Engineer: A histidine sits almost at the tip of the target's C-terminal tail. The target is large ribosomal subunit protein uL23 from the Parcubacteria group: MSHFLIKHPLISEKSTLLSSLGKYVFIVDGRATAPEIKKAMKKLYEVDVVNVNLITVKSKKRRLGRTLGKKPGYKKAILTLKEGQKLDVLPHT

The starting design is an 88-residue minibinder: SLIEEFYEKAKEYARELEEEFKNKKEKIRVWFPLIIVKTKKGRRIFVNFVISYLEGGEEKEEYFQYPLPASKEKMRELLEEIKERLRQ

Backbone model:
């Protein structure tokens, strides 16, 4: 199984507003720690992360009442970059 | 522009992946956000291919990241790596 510490950016109206404050939101592996995320962001995107705020989100859906697959939870990382560094995310269609 | 050219090629690859695997992976979808990083030393552009599908009723995601600019040959190599993983 592939292990990706930094999965993908979270794209939402709220995450877009945070970017104007120098804060960037990524979906990360559930086992990720702040030091690991800082190292991974430097390696992947060559940016310096000065702060990481981790939020674990449980997402359990009970839809039709039958044996359904459920959407697994995820972890968000809210990152603050070093002064002078910016990150813009352009969604695809 | 270079970004627009990349978007068009990424769309082509995404359609190719969805078409090839539509009967092998339930509800397969491919999306590819661009990440533009600006520092004092300049601008870097990365692509993040995200492939999602259902397996046994659970959502699965595969991720591939690649820095730009990329040659067409490197993009094709990435596409083949993605296909190999999806065949597993």
């Amino acid at each position: 199984m592939s292990h990706f510490l930094i999965k993908h950016p979270l794209i939402s109206e709220k995450s877009t507003l945070l970017s104007s404050l120098g804060k960037y939101v990524f979906i990360v592996d559930g086992r990720a720690t702040a030091p690991e995320i800082k190292k991974a962001m430097k390696k992947l995107y060559e940016v310096d992360v000065v702060n990481v705020n981790l939020i674990t989100v449980k997402s359990k859906k009970r839809r039709l009442g039958r044996t359904l697959g459920k959407k697994p939870g995820y972890k968000k990382a809210i990152l603050t970059l070093k002064e002078g560094q910016k990150l813009d995310v352009l969604p695809h269609t | 522009s270079l970004i627009e050219e990349f978007y068009e090629k990424a769309k082509e690859y995404a359609r190719e992946l969805e078409e090839e695997f539509k009967n092998k992976k339930e509800k397969i979808r491919v999306w590819f956000p661009l990440i533009i990083v600006k520092t004092k030393k300049g601008r870097r552009i990365f692509v993040n291919f995200v492939i999602s599908y259902l397996e046994g009723g659970e959502e699965k995601e595969e991720y591939f990241q690649y820095p730009l600019p990329a040659s067409k040959e490197k993009m094709r190599e990435l596409l083949e790596e993605i296909k190999e993983r999806l065949r597993q």

Analyst: That is target His92. The binder's first strand pairs with the stretch leading up to it, while its sheet meets target Tyr45. All structures here, and all verdicts on binding, are computed rather than measured.

Engineer: Would the binder bind better or worse after Y7N and F46M?

Analyst: Neither; predicted binding is similar, so the start remains the reference. In the binder's first helix, Asn7 hydrogen-bonds to target His92 instead of the Pro91 backbone. On its second strand, Met46 keeps target Tyr45 but loses Leu44.

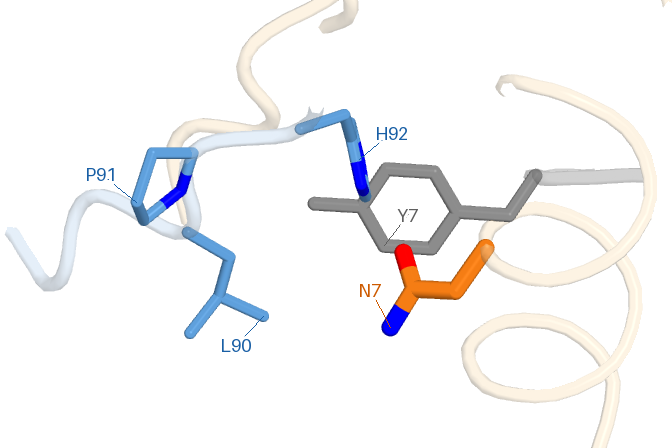
Y7N beside target Leu90, Pro91 and His92, with the old side chain gray, the new one orange and target residues blue. The close-ups each come from a single predicted structure, whose polar contacts are dashed; the text counts only contacts that most of the models share.

Engineer: Does Q65L tighten or loosen the modelled complex?

Analyst: It tightens it and becomes the reference. On the binder's third strand, Gln65 hydrogen-bonds to target Tyr45 and the Ile6 backbone. Leucine gives up those bonds and rests against target Leu44 and Tyr45, suggesting this patch prefers a nonpolar partner.

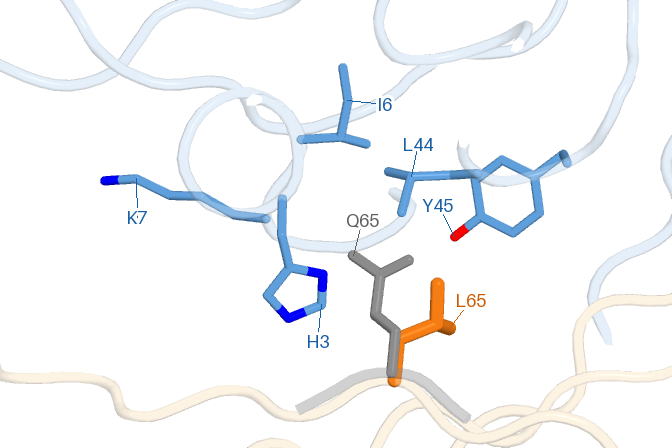
Q65L with target Ile6, Leu44 and Tyr45.

Engineer: How does binding shift, if at all, with W31P?

Analyst: Sharply downward, in the prediction. Binder Trp31, on the first strand, lies against target His8 and Ile11; with proline, no reliable complex emerges. Proline restricts the backbone and lacks an amide hydrogen, which may disrupt the strand.

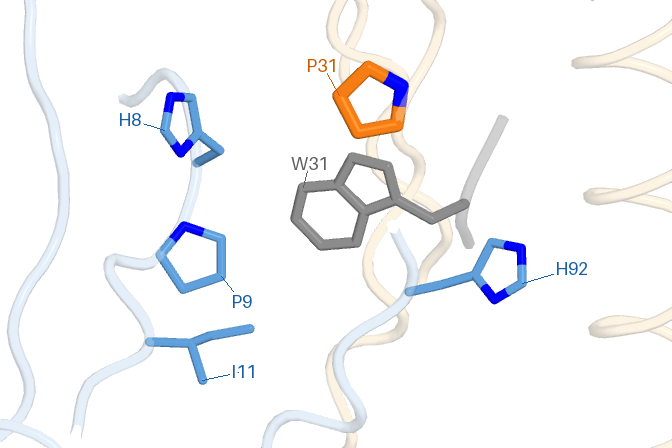
W31P with target His8, Ile11 and His92.

Engineer: Is I35M predicted to strengthen or weaken binding?

Analyst: To weaken it. Methionine keeps this first-strand position's contacts with target Pro9, Tyr45 and Leu87 and adds Phe26, but binder Ile36 loses target Leu90. The longer chain may nudge the strand out of place.

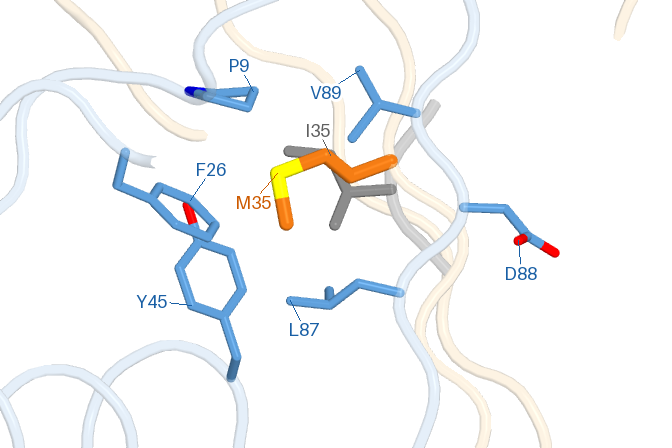
I35M among target Pro9, Phe26, Tyr45 and Leu87.

Engineer: Do F46Y and Y63F make the binder stick better?

Analyst: No, predicted binding stays roughly level. Binder Tyr46 keeps target Tyr45 and adds a hydrogen bond to the Leu44 backbone. Binder Phe63, on the third strand, keeps target Lys7 and adds Phe4. Despite the extra contacts, the reference stands.

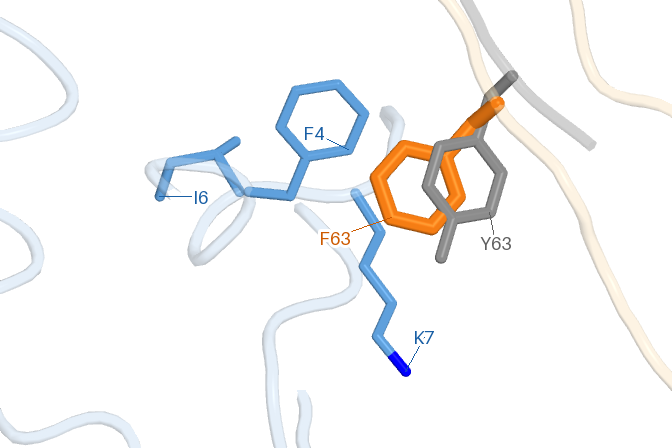
Y63F with target Phe4, Ile6 and Lys7.

Engineer: Would binding be better or worse after T39Y and R44W?

Analyst: Far worse, as computed. In the reference, the binder's loop residue Thr39 touches target Gln85, and its Arg44 forms a salt bridge with target Glu46. The variant cannot be placed with confidence. Added bulk or the lost charge pair could be responsible.

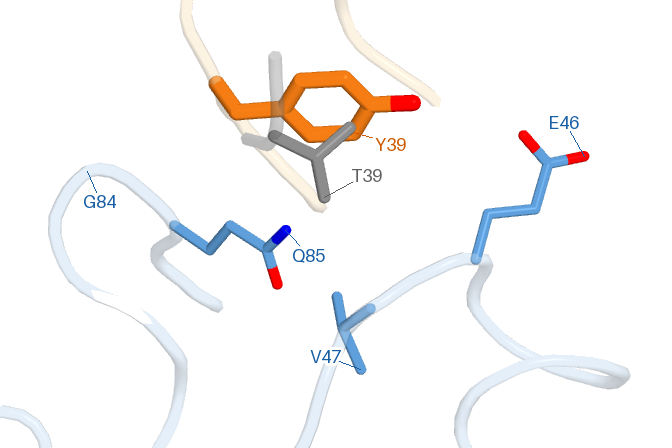
T39Y near target Glu46 and Gln85.

Engineer: Do F32L and K38Y tighten or loosen the complex?

Analyst: Neither; modelled binding is about the same, and they are not kept. Binder Leu32, like the phenylalanine, only grazes the target's tail. Binder Tyr38 retains the backbone bond to target Lys86 and adds a hydrogen bond to Asp88, while binder Ile35 loses target Leu87.

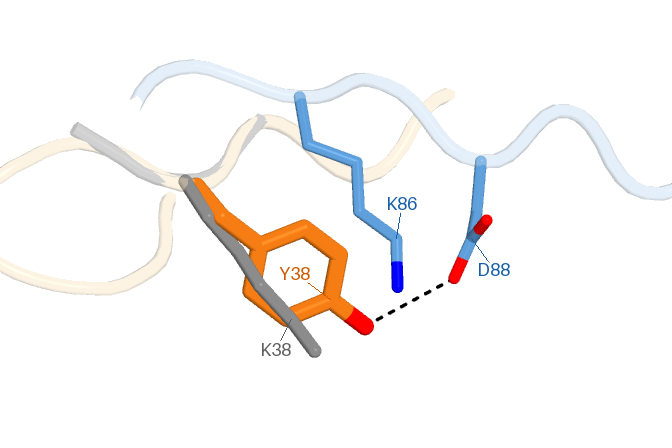
K38Y with target Lys86 and Asp88.

Engineer: How does binding shift with I36L and F46I?

Analyst: Predicted binding falls steeply. Binder Ile36 pairs with the backbone of target Asp88 and leans on Leu90, while binder Phe46 meets target Tyr45. The variant has no dependable placement. Both replacements are hydrophobic, so shape probably matters, though this step cannot say where.

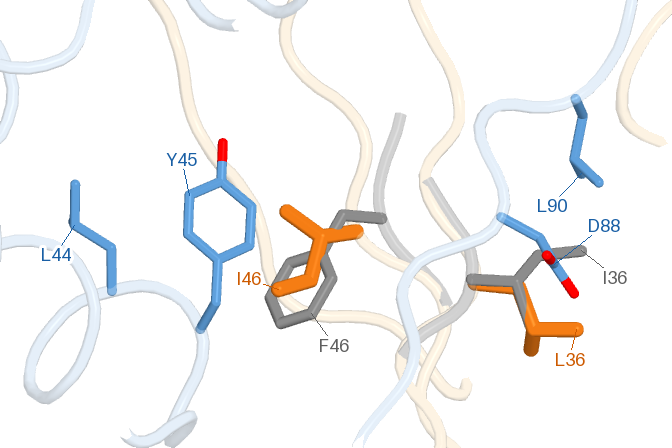
I36L and F46I with target Leu44, Tyr45, Asp88 and Leu90.

Engineer: Is K38E predicted to strengthen or weaken binding?

Analyst: Neither, so the reference stays. Glutamate brings a like charge near target Asp88, yet the backbone bond to target Lys86 survives. With tyrosine also tolerated, binder position 38 seems to work mainly through its backbone.

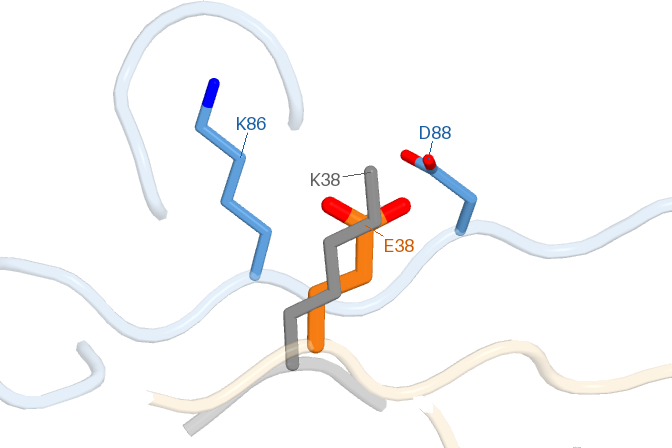
K38E with target Lys86 and Asp88.

Engineer: Do P33A and F46Y make the binder stick better?

Analyst: Yes, predicted binding improves, and both join Q65L in the reference. Binder Pro33 rests on target Pro9, whereas alanine brushes Pro9, Val89, Leu90 and Pro91. Binder Tyr46 keeps target Tyr45, and binder Phe32 gains backbone pairing with target His92. Removing proline may let the strand pair further, but neither mutation is tested alone.

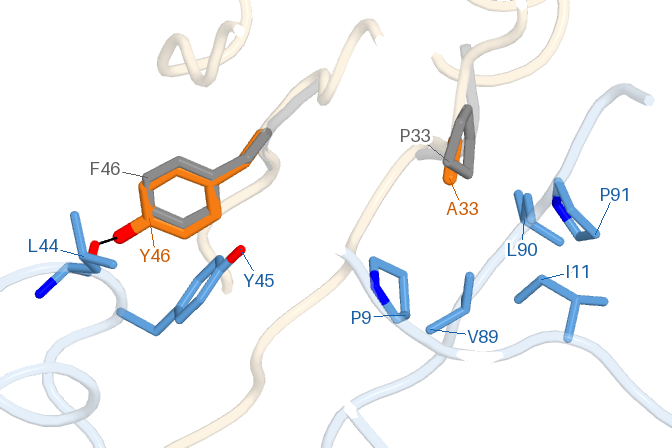
P33A and F46Y with target Pro9, Tyr45, Val89, Leu90 and Pro91.

Engineer: Would the binder do better or worse after V37Y?

Analyst: Much worse, by prediction. Binder Val37, on the first strand, nestles against target Tyr45 and Leu87. Tyrosine yields no trustworthy complex, probably because its ring is too large for that space.

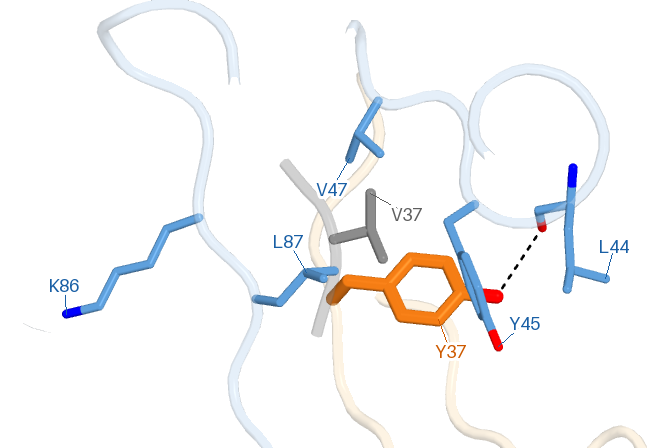
V37Y among target Tyr45, Val47 and Leu87.

Engineer: Do I36W and Y63D tighten or loosen the modelled complex?

Analyst: They loosen it greatly, leaving no reliable arrangement. In the reference, binder Ile36 pairs with target Asp88, and binder Tyr63 covers target Phe4, Lys7 and His8. Tryptophan may crowd the strand pairing, aspartate may leave that surface bare, or both.

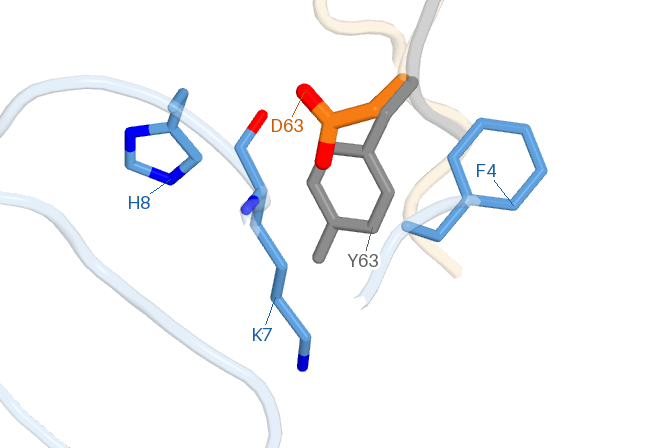
Y63D laid onto the earlier design's pose, with target Phe4, Lys7 and His8.

Engineer: How does binding shift with W31L?

Analyst: Upward, in the prediction, and the mutation is carried forward. Binder Trp31 touches target His8, whereas leucine meets His92, and binder Phe32 gains further hydrogen bonding to that histidine. Unlike proline, leucine suits a regular strand, and it may help settle the target's tail.

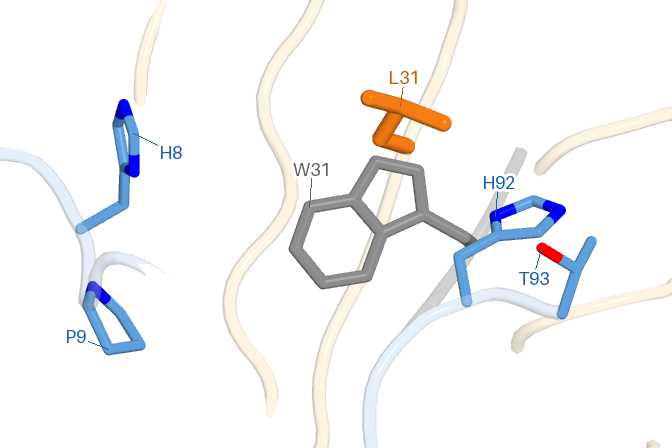
W31L with target His8 and His92.

Engineer: Is Y66K predicted to strengthen or weaken binding?

Analyst: To weaken it. Neither residue at this third-strand position has lasting contact with the target, so the contacts offer no explanation.

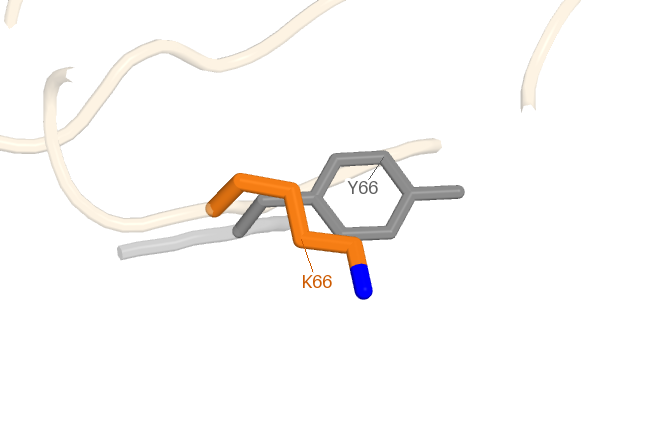
Y66K, with no target residue close enough to draw.

Engineer: Do K27R and F32M make the binder stick better?

Analyst: No, computed binding worsens. Binder loop position 27 has no stable target contact either way. Binder Met32 keeps backbone pairing with target His92 but loses phenylalanine's packing there, and binder Leu31 also lets go of that histidine. The missing ring is a plausible cause, though not isolated.

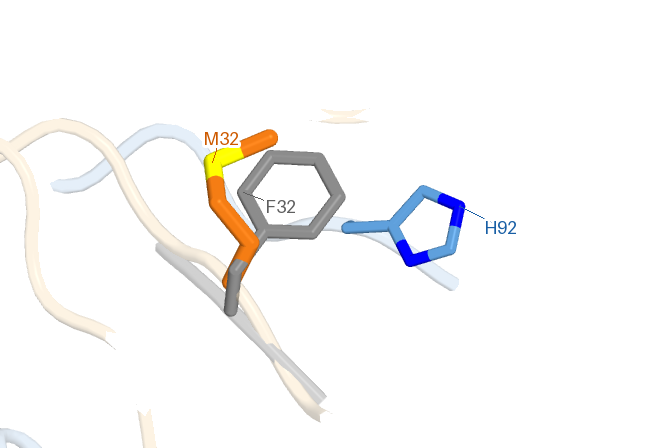
F32M beside target His92.

Engineer: Would binding be better or worse after K9L and K40E?

Analyst: Worse, as modelled. Neither binder lysine holds the target steadily, nor does the new Leu9 in the helix. In the binder's loop, Glu40 hydrogen-bonds to target Gln85 but approaches Asp48. Repulsion may contribute, although the mutations cannot be separated.

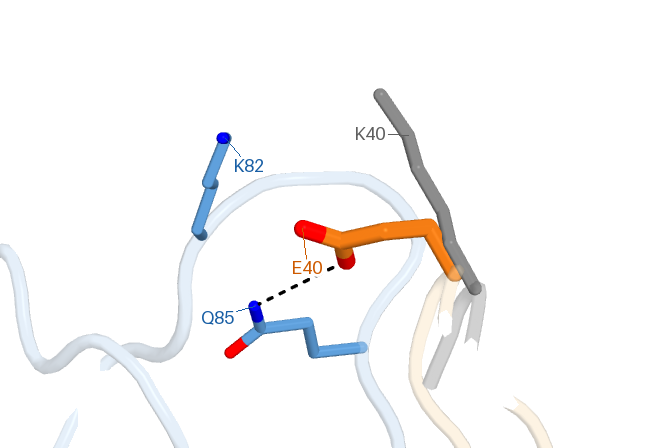
K40E near target Lys82 and Gln85.

Engineer: Does S52T tighten or loosen the modelled complex?

Analyst: It loosens it. Neither side chain at this second-strand position consistently reaches the target. Elsewhere, binder Tyr7 and Leu31 lose contacts with the target's tail, for no evident reason.

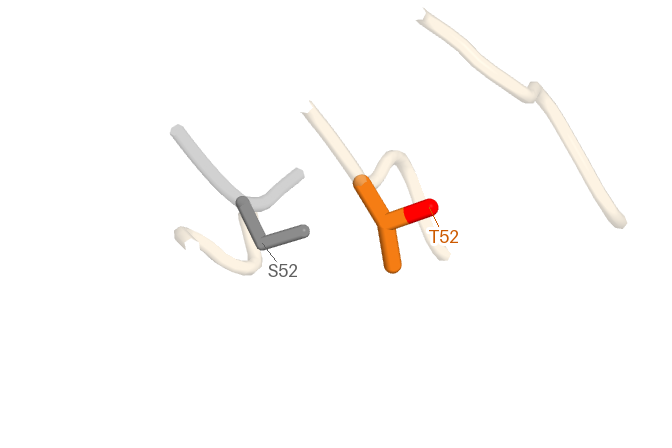
S52T, with no target residue within drawing range.

Engineer: How does binding shift with L34A?

Analyst: Predicted binding drops a long way. Binder Ala34 retains the backbone bond to target Leu90 but loses leucine's side-chain packing against it. Strand pairing alone appears insufficient here without hydrophobic support.

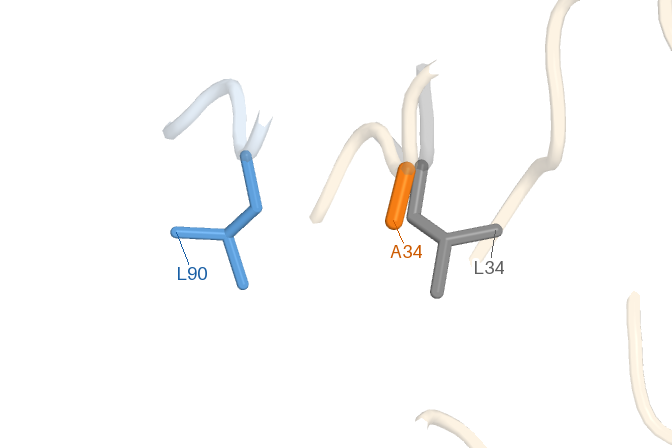
L34A beside target Leu90.

Engineer: Is F32K predicted to strengthen or weaken binding?

Analyst: To weaken it. Binder Lys32 hydrogen-bonds to target Thr93 but gives up phenylalanine's pairing and packing with His92. The new polar contacts seem a poor exchange.

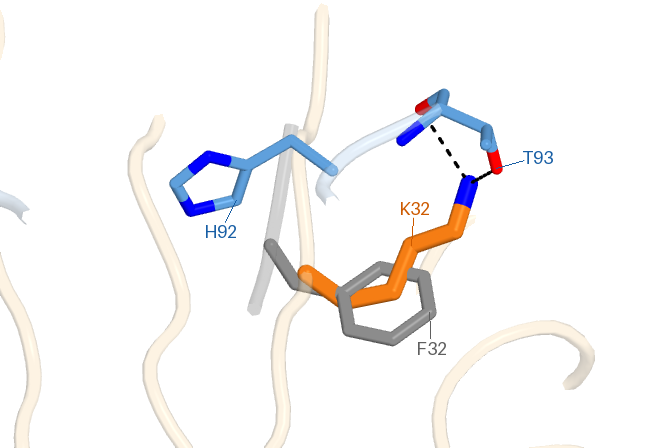
F32K with target His92 and Thr93.

Engineer: Which design comes out best overall?

Analyst: The one carrying W31L, P33A, F46Y and Q65L, predicted to bind far better than the start, with a confidently modelled interface: SLIEEFYEKAKEYARELEEEFKNKKEKIRVLFALIIVKTKKGRRIYVNFVISYLEGGEEKEEYFLYPLPASKEKMRELLEEIKERLRQ

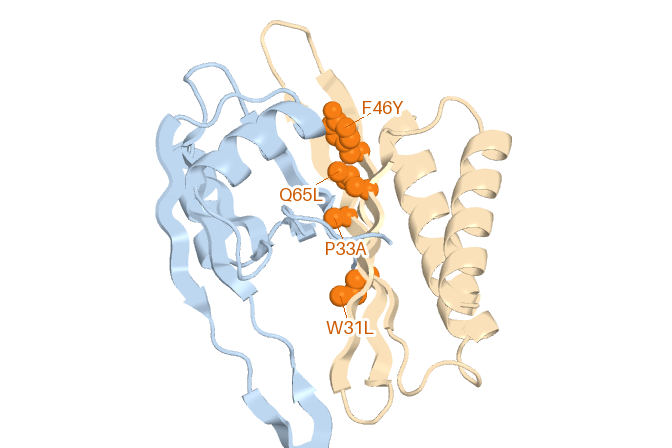
The final complex, with the target pale blue, the binder pale orange and side chains that differ from the start as orange spheres.

Engineer: What does this target want from a binder?

Analyst: The predictions favor a strand whose backbone, at binder positions 32, 34, 36 and 38, pairs with target His92, Leu90, Asp88 and Lys86 respectively. Side chains support that pairing: binder Leu31 and aromatic Phe32 against target His92, and binder Tyr7, Leu34 and Ile36 against target Leu90. Binder position 38 tolerates quite different side chains.

They also favor hydrophobic cover for target Tyr45, from binder Ile35, compact Val37, Leu65 and Tyr46. Around this, the best design keeps binder Tyr63 against the target's N-terminal segment and binder Arg44 paired with target Glu46, though neither is tested alone.

The predictions argue against proline at binder position 31, lysine at 32, trimming Leu34, and longer or bulkier residues at 35 and 37. Paired mutations also suggest caution about replacing Ile36 or putting an acid at 40. Extra contacts alone do not ensure better predicted binding.